# Reading the interface between an antibody Fv and a DUF4286 family protein

The target, a DUF4286 family protein from a Dehalococcoidia bacterium: MAAKQSYLWLVWTRCAPELEAEFNKWYDEVHIPMLTRDGHIVSVRRLKLSGLVESPQPPYLAIYEFKDEATFKLWLAGDALADARKEMKETWDGRDMEIKSRAFYAPVSHWG

The starting Fv: VH: QVQLQQSGAELVKPGASVKLSCKASGYTFTKYNMYWVKQRPGQGLEWIGEIYPEFGYTNFNEKFKSKATLTVDKSSSTAYMQLSSLTSEDSAVYYCTRLSFDNYWGQGTLVTVSA VL: DIQMTQSPASLSVSVGETVTITCRASENVYALLAWYQQKQGKSPQLLVYAVKRLADGVPSRFSGSGSGTQYSLKINSLQSEDFGSYYCQHHGNGIVTFGGGTKLEIK

Computed backbone of the complex, before any changes:
Amino acid sequence: MAAKQSYLWLVWTRCAPELEAEFNKWYDEVHIPMLTRDGHIVSVRRLKLSGLVESPQPPYLAIYEFKDEATFKLWLAGDALADARKEMKETWDGRDMEIKSRAFYAPVSHWG
Amino acid sequence: QVQLQQSGAELVKPGASVKLSCKASGYTFTKYNMYWVKQRPGQGLEWIGEIYPEFGYTNFNEKFKSKATLTVDKSSSTAYMQLSSLTSEDSAVYYCTRLSFDNYWGQGTLVTVSA
Amino acid sequence: DIQMTQSPASLSVSVGETVTITCRASENVYALLAWYQQKQGKSPQLLVYAVKRLADGVPSRFSGSGSGTQYSLKINSLQSEDFGSYYCQHHGNGIVTFGGGTKLEIK
């Protein structure tokens, strides 16, 4: 059985508790659609930190899957990301929301 | 002052090919995708395809994959579209544009295919 | 592929009137809805992006709204320079789709 090789862009975020409903709605209805509009992202999952925490972590994680590193580079240089970042700045500048971390991960192994 | 300057009108015969140009200035040409759009007389807008100038990667409306070829010359900041096997259905104004939120359009090139 | 149905196809109105143009998508397009204006003999120009964001230099008499499959462009107190054609546009999954257009003409 062939293992799936996943190339992942991970983004950790936080916002003020009173902004959380707006942040999640915006993320799902505006941000993800804009990020994915050029067709390079295979899938997106959003996760919220559970109550079991062994080290301080940002409360929100977005996981973006790419087919390979070449497709990630096309997306990174593309208008979908640039436009999404422009809109994000327009919506959130001066508000209590932060991107805490971003990183691209290449596959090492897969078990299961 | 961003400008997209397109080549002049073309009068061509059926079965021929034509190559249209779009010269960009006022911004970093390789940073933004270039899109091409067709508009037949009295009709709406129809997306043809796009090119990523830095990498030369292209993506097409399926309808135009066999009709249009997109290329760039990075040294002259110029995008090209070649239309092949022309028919009367290809008579239109063709635009180059950045469809990004910063949005700029060329002035359009009229192509007339006449027997 | 997403189909974009725009209405009305044409409209005769007077300066000072308020106009609403609608765009229906065949499926949820989220925030991936834009509006373009094309004046007679000119190139199309971006008017609204992300449903309701005005492009730079666009007057506040223009407003966009909608969600899901139903979207509208509203023009309050039409000015003489607003006559021309209007197109909704969707850009998703690597595909760009324009609506059929709405021509605004002087009554």

The site is mostly helical, spanning target residues from E29 to H40 and from K73 to T91. Heavy- and light-chain residues carry the prefixes H: and L:, numbered sequentially along each chain; unprefixed residues belong to the target. All structures and binding effects here are computed, not measured. Each variant is compared with the baseline, the best design so far.

## 1. Position L:93

Imagine editing N to Y at position L:93, in CDR-L3. How would predicted affinity compare?

It is comparable, and the baseline stays. Both residues hydrogen-bond to R37 backbone to backbone, which probably makes the side chain secondary.

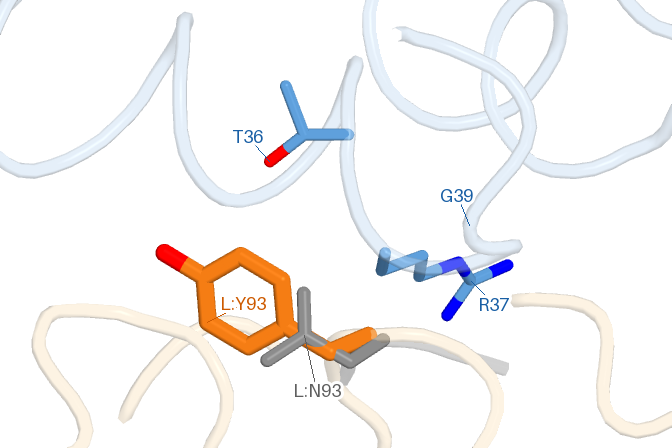
N to Y at L:93 near target T36, R37 and G39, with the old side chain gray, the new one orange and target residues blue. Dashes in these pictures mark polar contacts in a single prediction; the text follows the consensus of the predictions, so the two can differ.

## 2. Position L:53

Would R to S at position L:53, in CDR-L2, mature predicted affinity?

No, it erodes it severely. The arginine forms a salt bridge with E87, lies against E90 and hydrogen-bonds to T91. With serine, no reliable pose emerges, plausibly because it lacks both reach and charge.

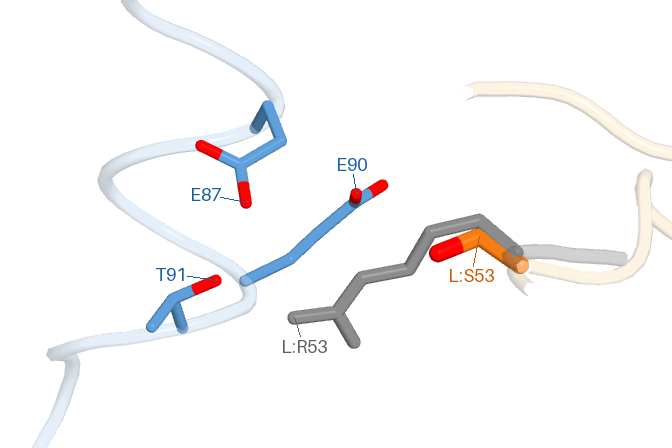
R to S at L:53, overlaid on the earlier pose beside target E87, E90 and T91.

## 3. Position H:100

How would S to Y at position H:100, in CDR-H3, change the modelled interaction?

It would weaken it greatly. Serine only grazes D79 and D83, yet tyrosine leaves the complex without a dependable pose. There may be no room for a ring.

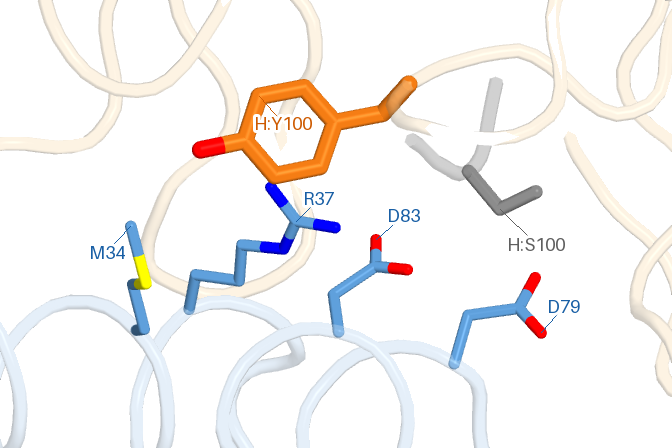
S to Y at H:100, overlaid on the earlier pose beside target M34, R37, D79 and D83.

## 4. Position L:49

Is Y to F at framework position L:49 predicted to gain or lose affinity?

It is predicted to lose affinity. Tyrosine hydrogen-bonds to E90, whereas phenylalanine, lacking the hydroxyl, rests against K86. That packing apparently cannot replace the bond.

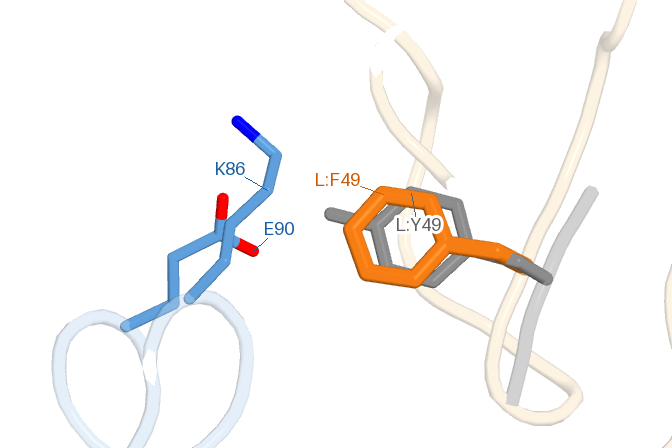
Y to F at L:49 near target K86 and E90.

## 5. Position L:53

Suppose the only edit is R to Y at position L:53. Where does predicted affinity land?

It lands far below the baseline. No trustworthy pose replaces the arginine's contacts with E87, E90 and T91. Small and large neutral residues both fare badly, suggesting that these glutamates call for positive charge.

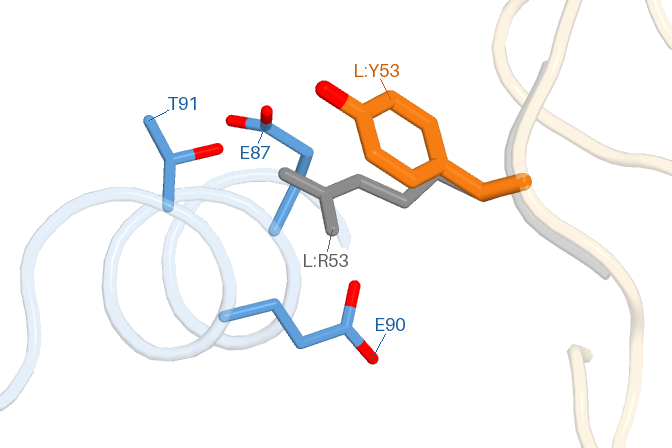
R to Y at L:53, overlaid on the earlier pose beside target E87, E90 and T91.

## 6. Position L:30

Does Y to D at position L:30, in CDR-L1, count as affinity-maturing in the model?

No, predicted affinity drops sharply. Tyrosine packs against E29 and P33, while the aspartate variant has no convincing pose. Removing the ring and putting an acid near E29 could both contribute.

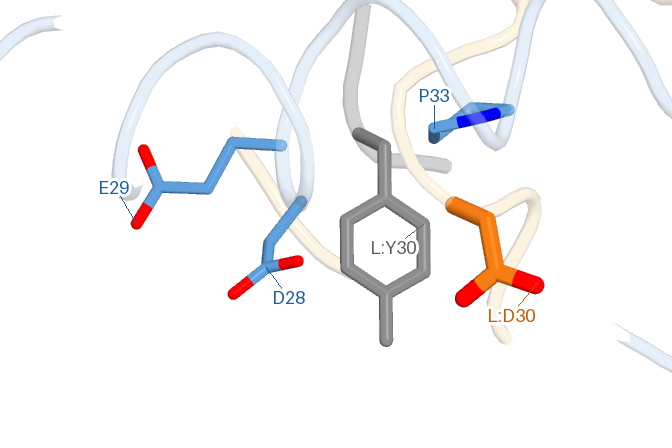
Y to D at L:30 near target D28, E29 and P33.

## 7. Position L:30

What would Y to H at position L:30 do to the predicted interaction?

It would strengthen it, and this variant becomes the baseline. Histidine keeps a ring against P33 but gives up the E29 contact. Elsewhere, L:A31 loses its backbone hydrogen bond with E29, and H:Y35 gains a hydrogen bond to D79. A smaller ring may let the Fv settle more favorably, without aspartate's negative charge.

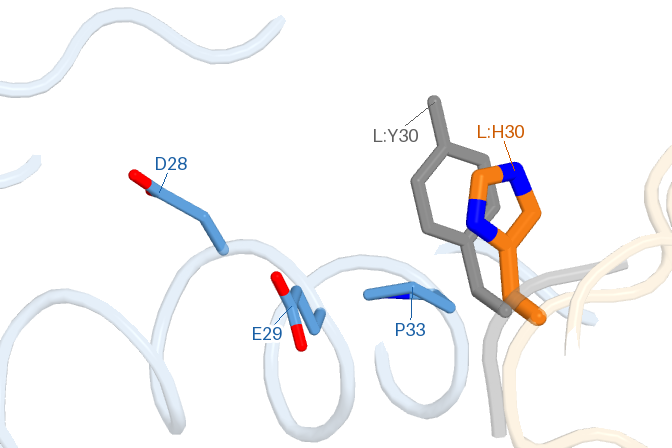
Y to H at L:30 near target D28, E29 and P33.

## 8. Position L:91

Should H to Y at position L:91, in CDR-L3, be expected to gain or lose affinity?

A large loss is expected. Either ring lies against R37, but H:Y57 loses its packing against target H40. The larger ring may shift the Fv, though the contacts hardly explain so steep a fall.

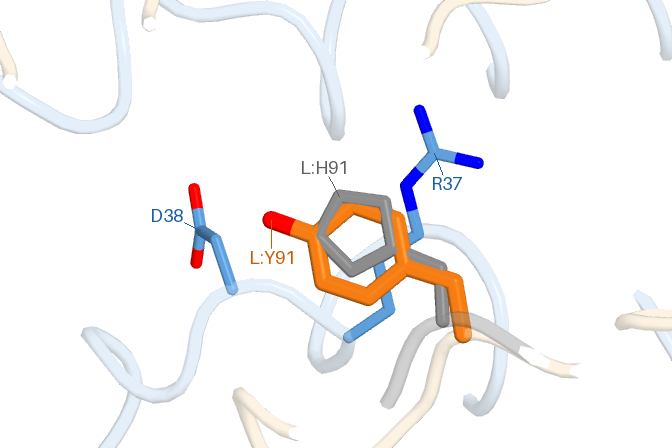
H to Y at L:91 near target R37 and D38.

## 9. Position H:100

Picture the baseline with S to K at position H:100. How does computed affinity compare?

It is much lower. Serine now sits against D79, and lysine might seem a natural partner, but it yields no credible pose. Together with the tyrosine result, this suggests that size matters more here than charge.

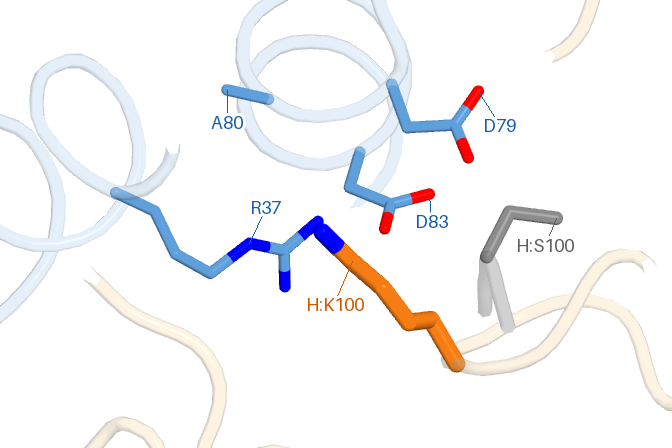
S to K at H:100, overlaid on the earlier pose beside target R37, D79, A80 and D83.

## 10. Position H:52

Is Y to H at position H:52, in CDR-H2, predicted to mature affinity?

No, predicted affinity stays flat, so tyrosine remains. Tyrosine hydrogen-bonds to target H40 and packs against L74 and G78. Histidine keeps L74 and bonds to the A77 backbone instead, while H:Y35 loses its bond to D79. The exchanges seem to balance.

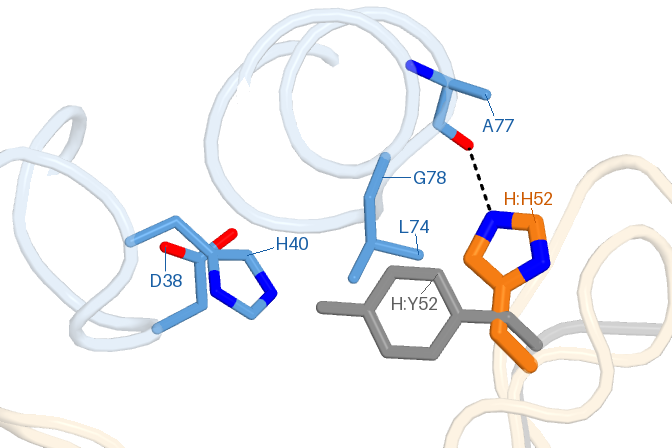
Y to H at H:52 near target D38, H40, L74, A77 and G78.

## 11. Position H:55

How would F to E at position H:55, in CDR-H2, alter modelled binding?

It would weaken it drastically. Phenylalanine packs against K73 and L74, whereas glutamate holds no lasting contact. H:Y32 and H:R98 pick up contacts with D79, but H:N33 packing and the H:Y35 bond there disappear, as does the H:Y52 bond to target H40. This patch appears to need nonpolar surface, despite its lysine.

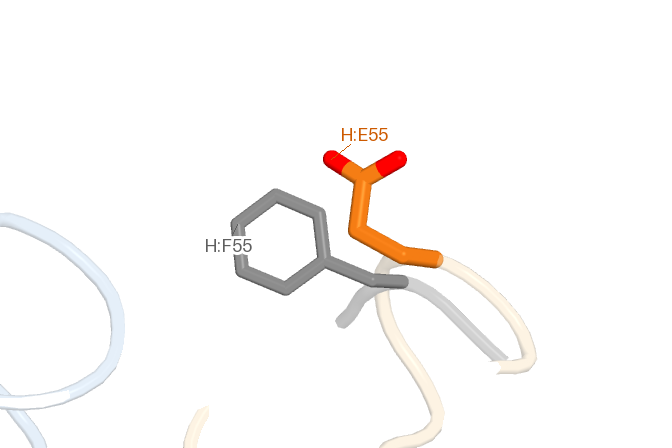
F to E at H:55, with the old binder overlaid on the new pose and no target residue close enough to draw.

## 12. Position H:32

Is Y to R at position H:32, in CDR-H1, likely to gain or lose predicted affinity?

It gains, and the edit joins the baseline. Tyrosine only brushes D79, and arginine brushes D79 and A82. Such light contacts explain little, but longer-range attraction to acidic D79 is plausible.

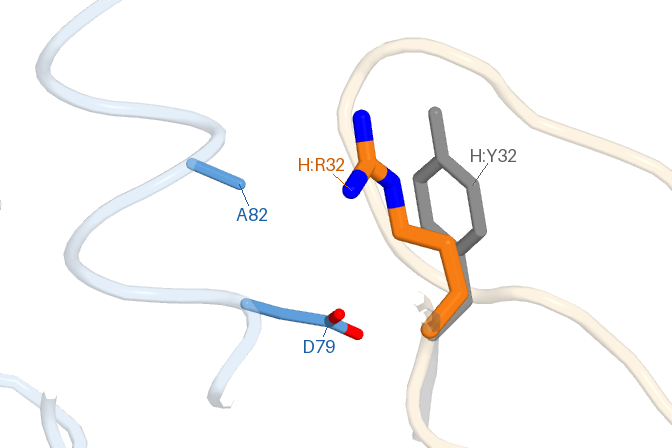
Y to R at H:32 near target D79 and A82.

## 13. Position L:32

Consider L to I at position L:32, in CDR-L1. How would predicted affinity compare?

It is roughly unchanged, and leucine stays. Leucine touches P33, M34 and R37; isoleucine keeps the first two. Covering that nonpolar pair may be what counts.

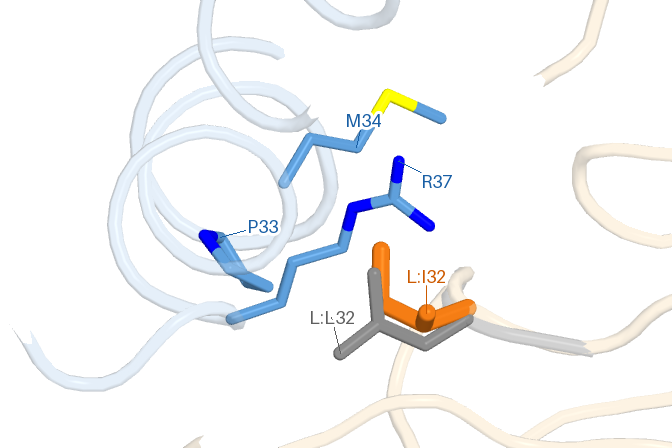
L to I at L:32 near target P33, M34 and R37.

## 14. Position H:55

Would F to Y at position H:55 be an affinity-maturing edit in the model?

No, predicted affinity holds level, and phenylalanine stays. Both rings lie against K73, L74 and A77, so the hydroxyl seems tolerated but adds nothing evident.

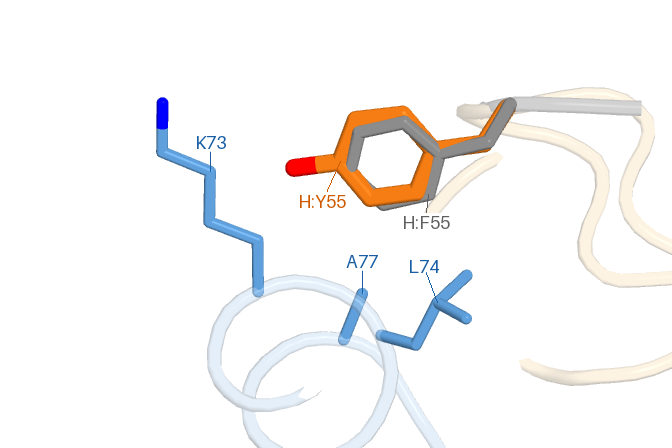
F to Y at H:55 near target K73, L74 and A77.

## 15. Position H:52

How would Y to R at position H:52 affect the computed interaction?

It would weaken it. Arginine trades the target H40 bond and the packing against L74 and G78 for a hydrogen bond to the L74 backbone. H:R32 gains a salt bridge with D79, but H:N33 loses its backbone bond and packing there. Since histidine is tolerated, a ring against L74 seems more important than the H40 bond.

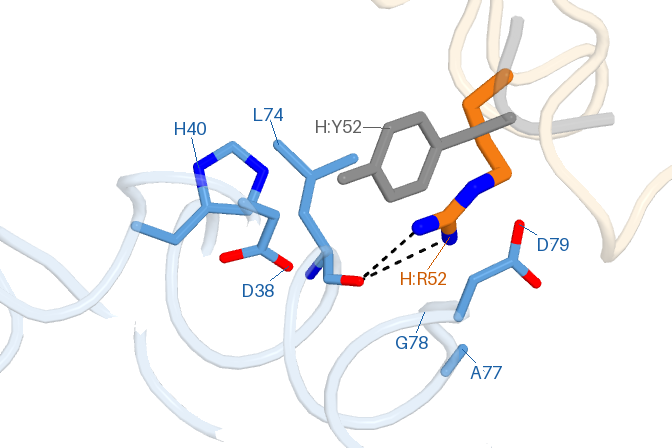
Y to R at H:52 near target D38, H40, L74, A77, G78 and D79.

## 16. Position L:32

Is L to D at position L:32 expected to gain or lose affinity?

It is expected to lose heavily. Aspartate keeps P33 and forms a salt bridge with R37, but gives up M34. The heavy chain gains contacts, including an H:R32 salt bridge with D79, while losing hydrogen bonds from H:N33 to D79 and H:Y52 to target H40. New salt bridges apparently cannot repay placing a charge on this nonpolar patch.

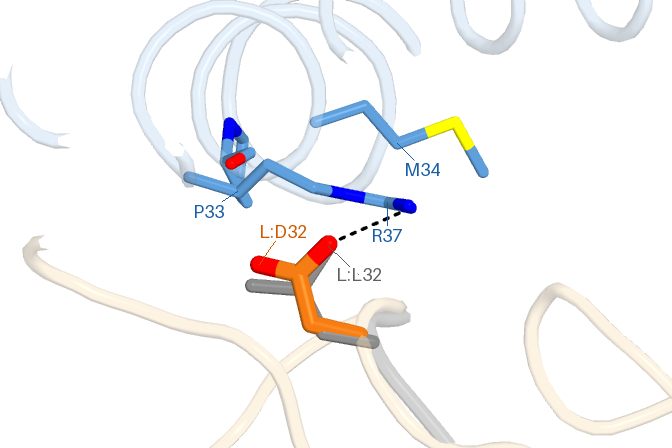
L to D at L:32 near target P33, M34 and R37.

## What this target wants

The best design carries Y to H at position L:30 and Y to R at position H:32, and is predicted to bind far better than the starting Fv.

Its sequence: VH: QVQLQQSGAELVKPGASVKLSCKASGYTFTKRNMYWVKQRPGQGLEWIGEIYPEFGYTNFNEKFKSKATLTVDKSSSTAYMQLSSLTSEDSAVYYCTRLSFDNYWGQGTLVTVSA VL: DIQMTQSPASLSVSVGETVTITCRASENVHALLAWYQQKQGKSPQLLVYAVKRLADGVPSRFSGSGSGTQYSLKINSLQSEDFGSYYCQHHGNGIVTFGGGTKLEIK

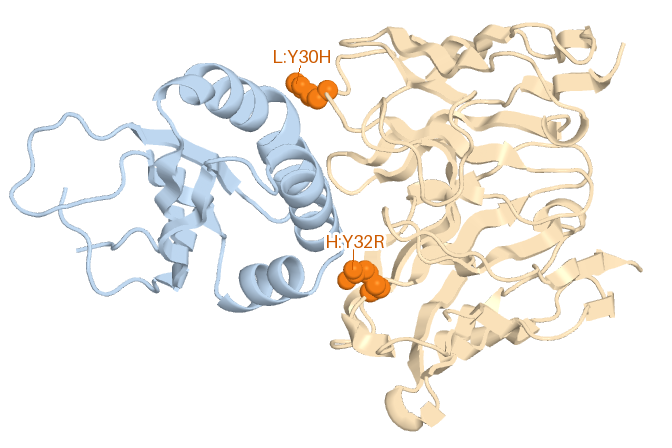
The final complex, with the target pale blue, the binder pale orange and the side chains that differ from the start as orange spheres.

The predictions favor polar partners for the target's acids: arginine at L:53 for E87 and E90, a tyrosine hydroxyl at L:49 for E90, and arginine at H:32 near D79. They favor rings at H:52 and H:55 against L74, leucine or isoleucine at L:32 over P33 and M34, and histidine at L:30 and L:91.

H:F101 against M34, D83 and K86, the H:D102 salt bridge to K86, and the H:N33 and H:Y35 bonds to D79 also support the modelled interface, although these positions go unedited. L:93 binds through its backbone and accepts either residue tried.

The predictions disfavor bulk at H:100, tyrosine at L:91, arginine at H:52, neutral replacements at L:53, and acids at L:30, L:32 or H:55, even where an oppositely charged target residue lies close by.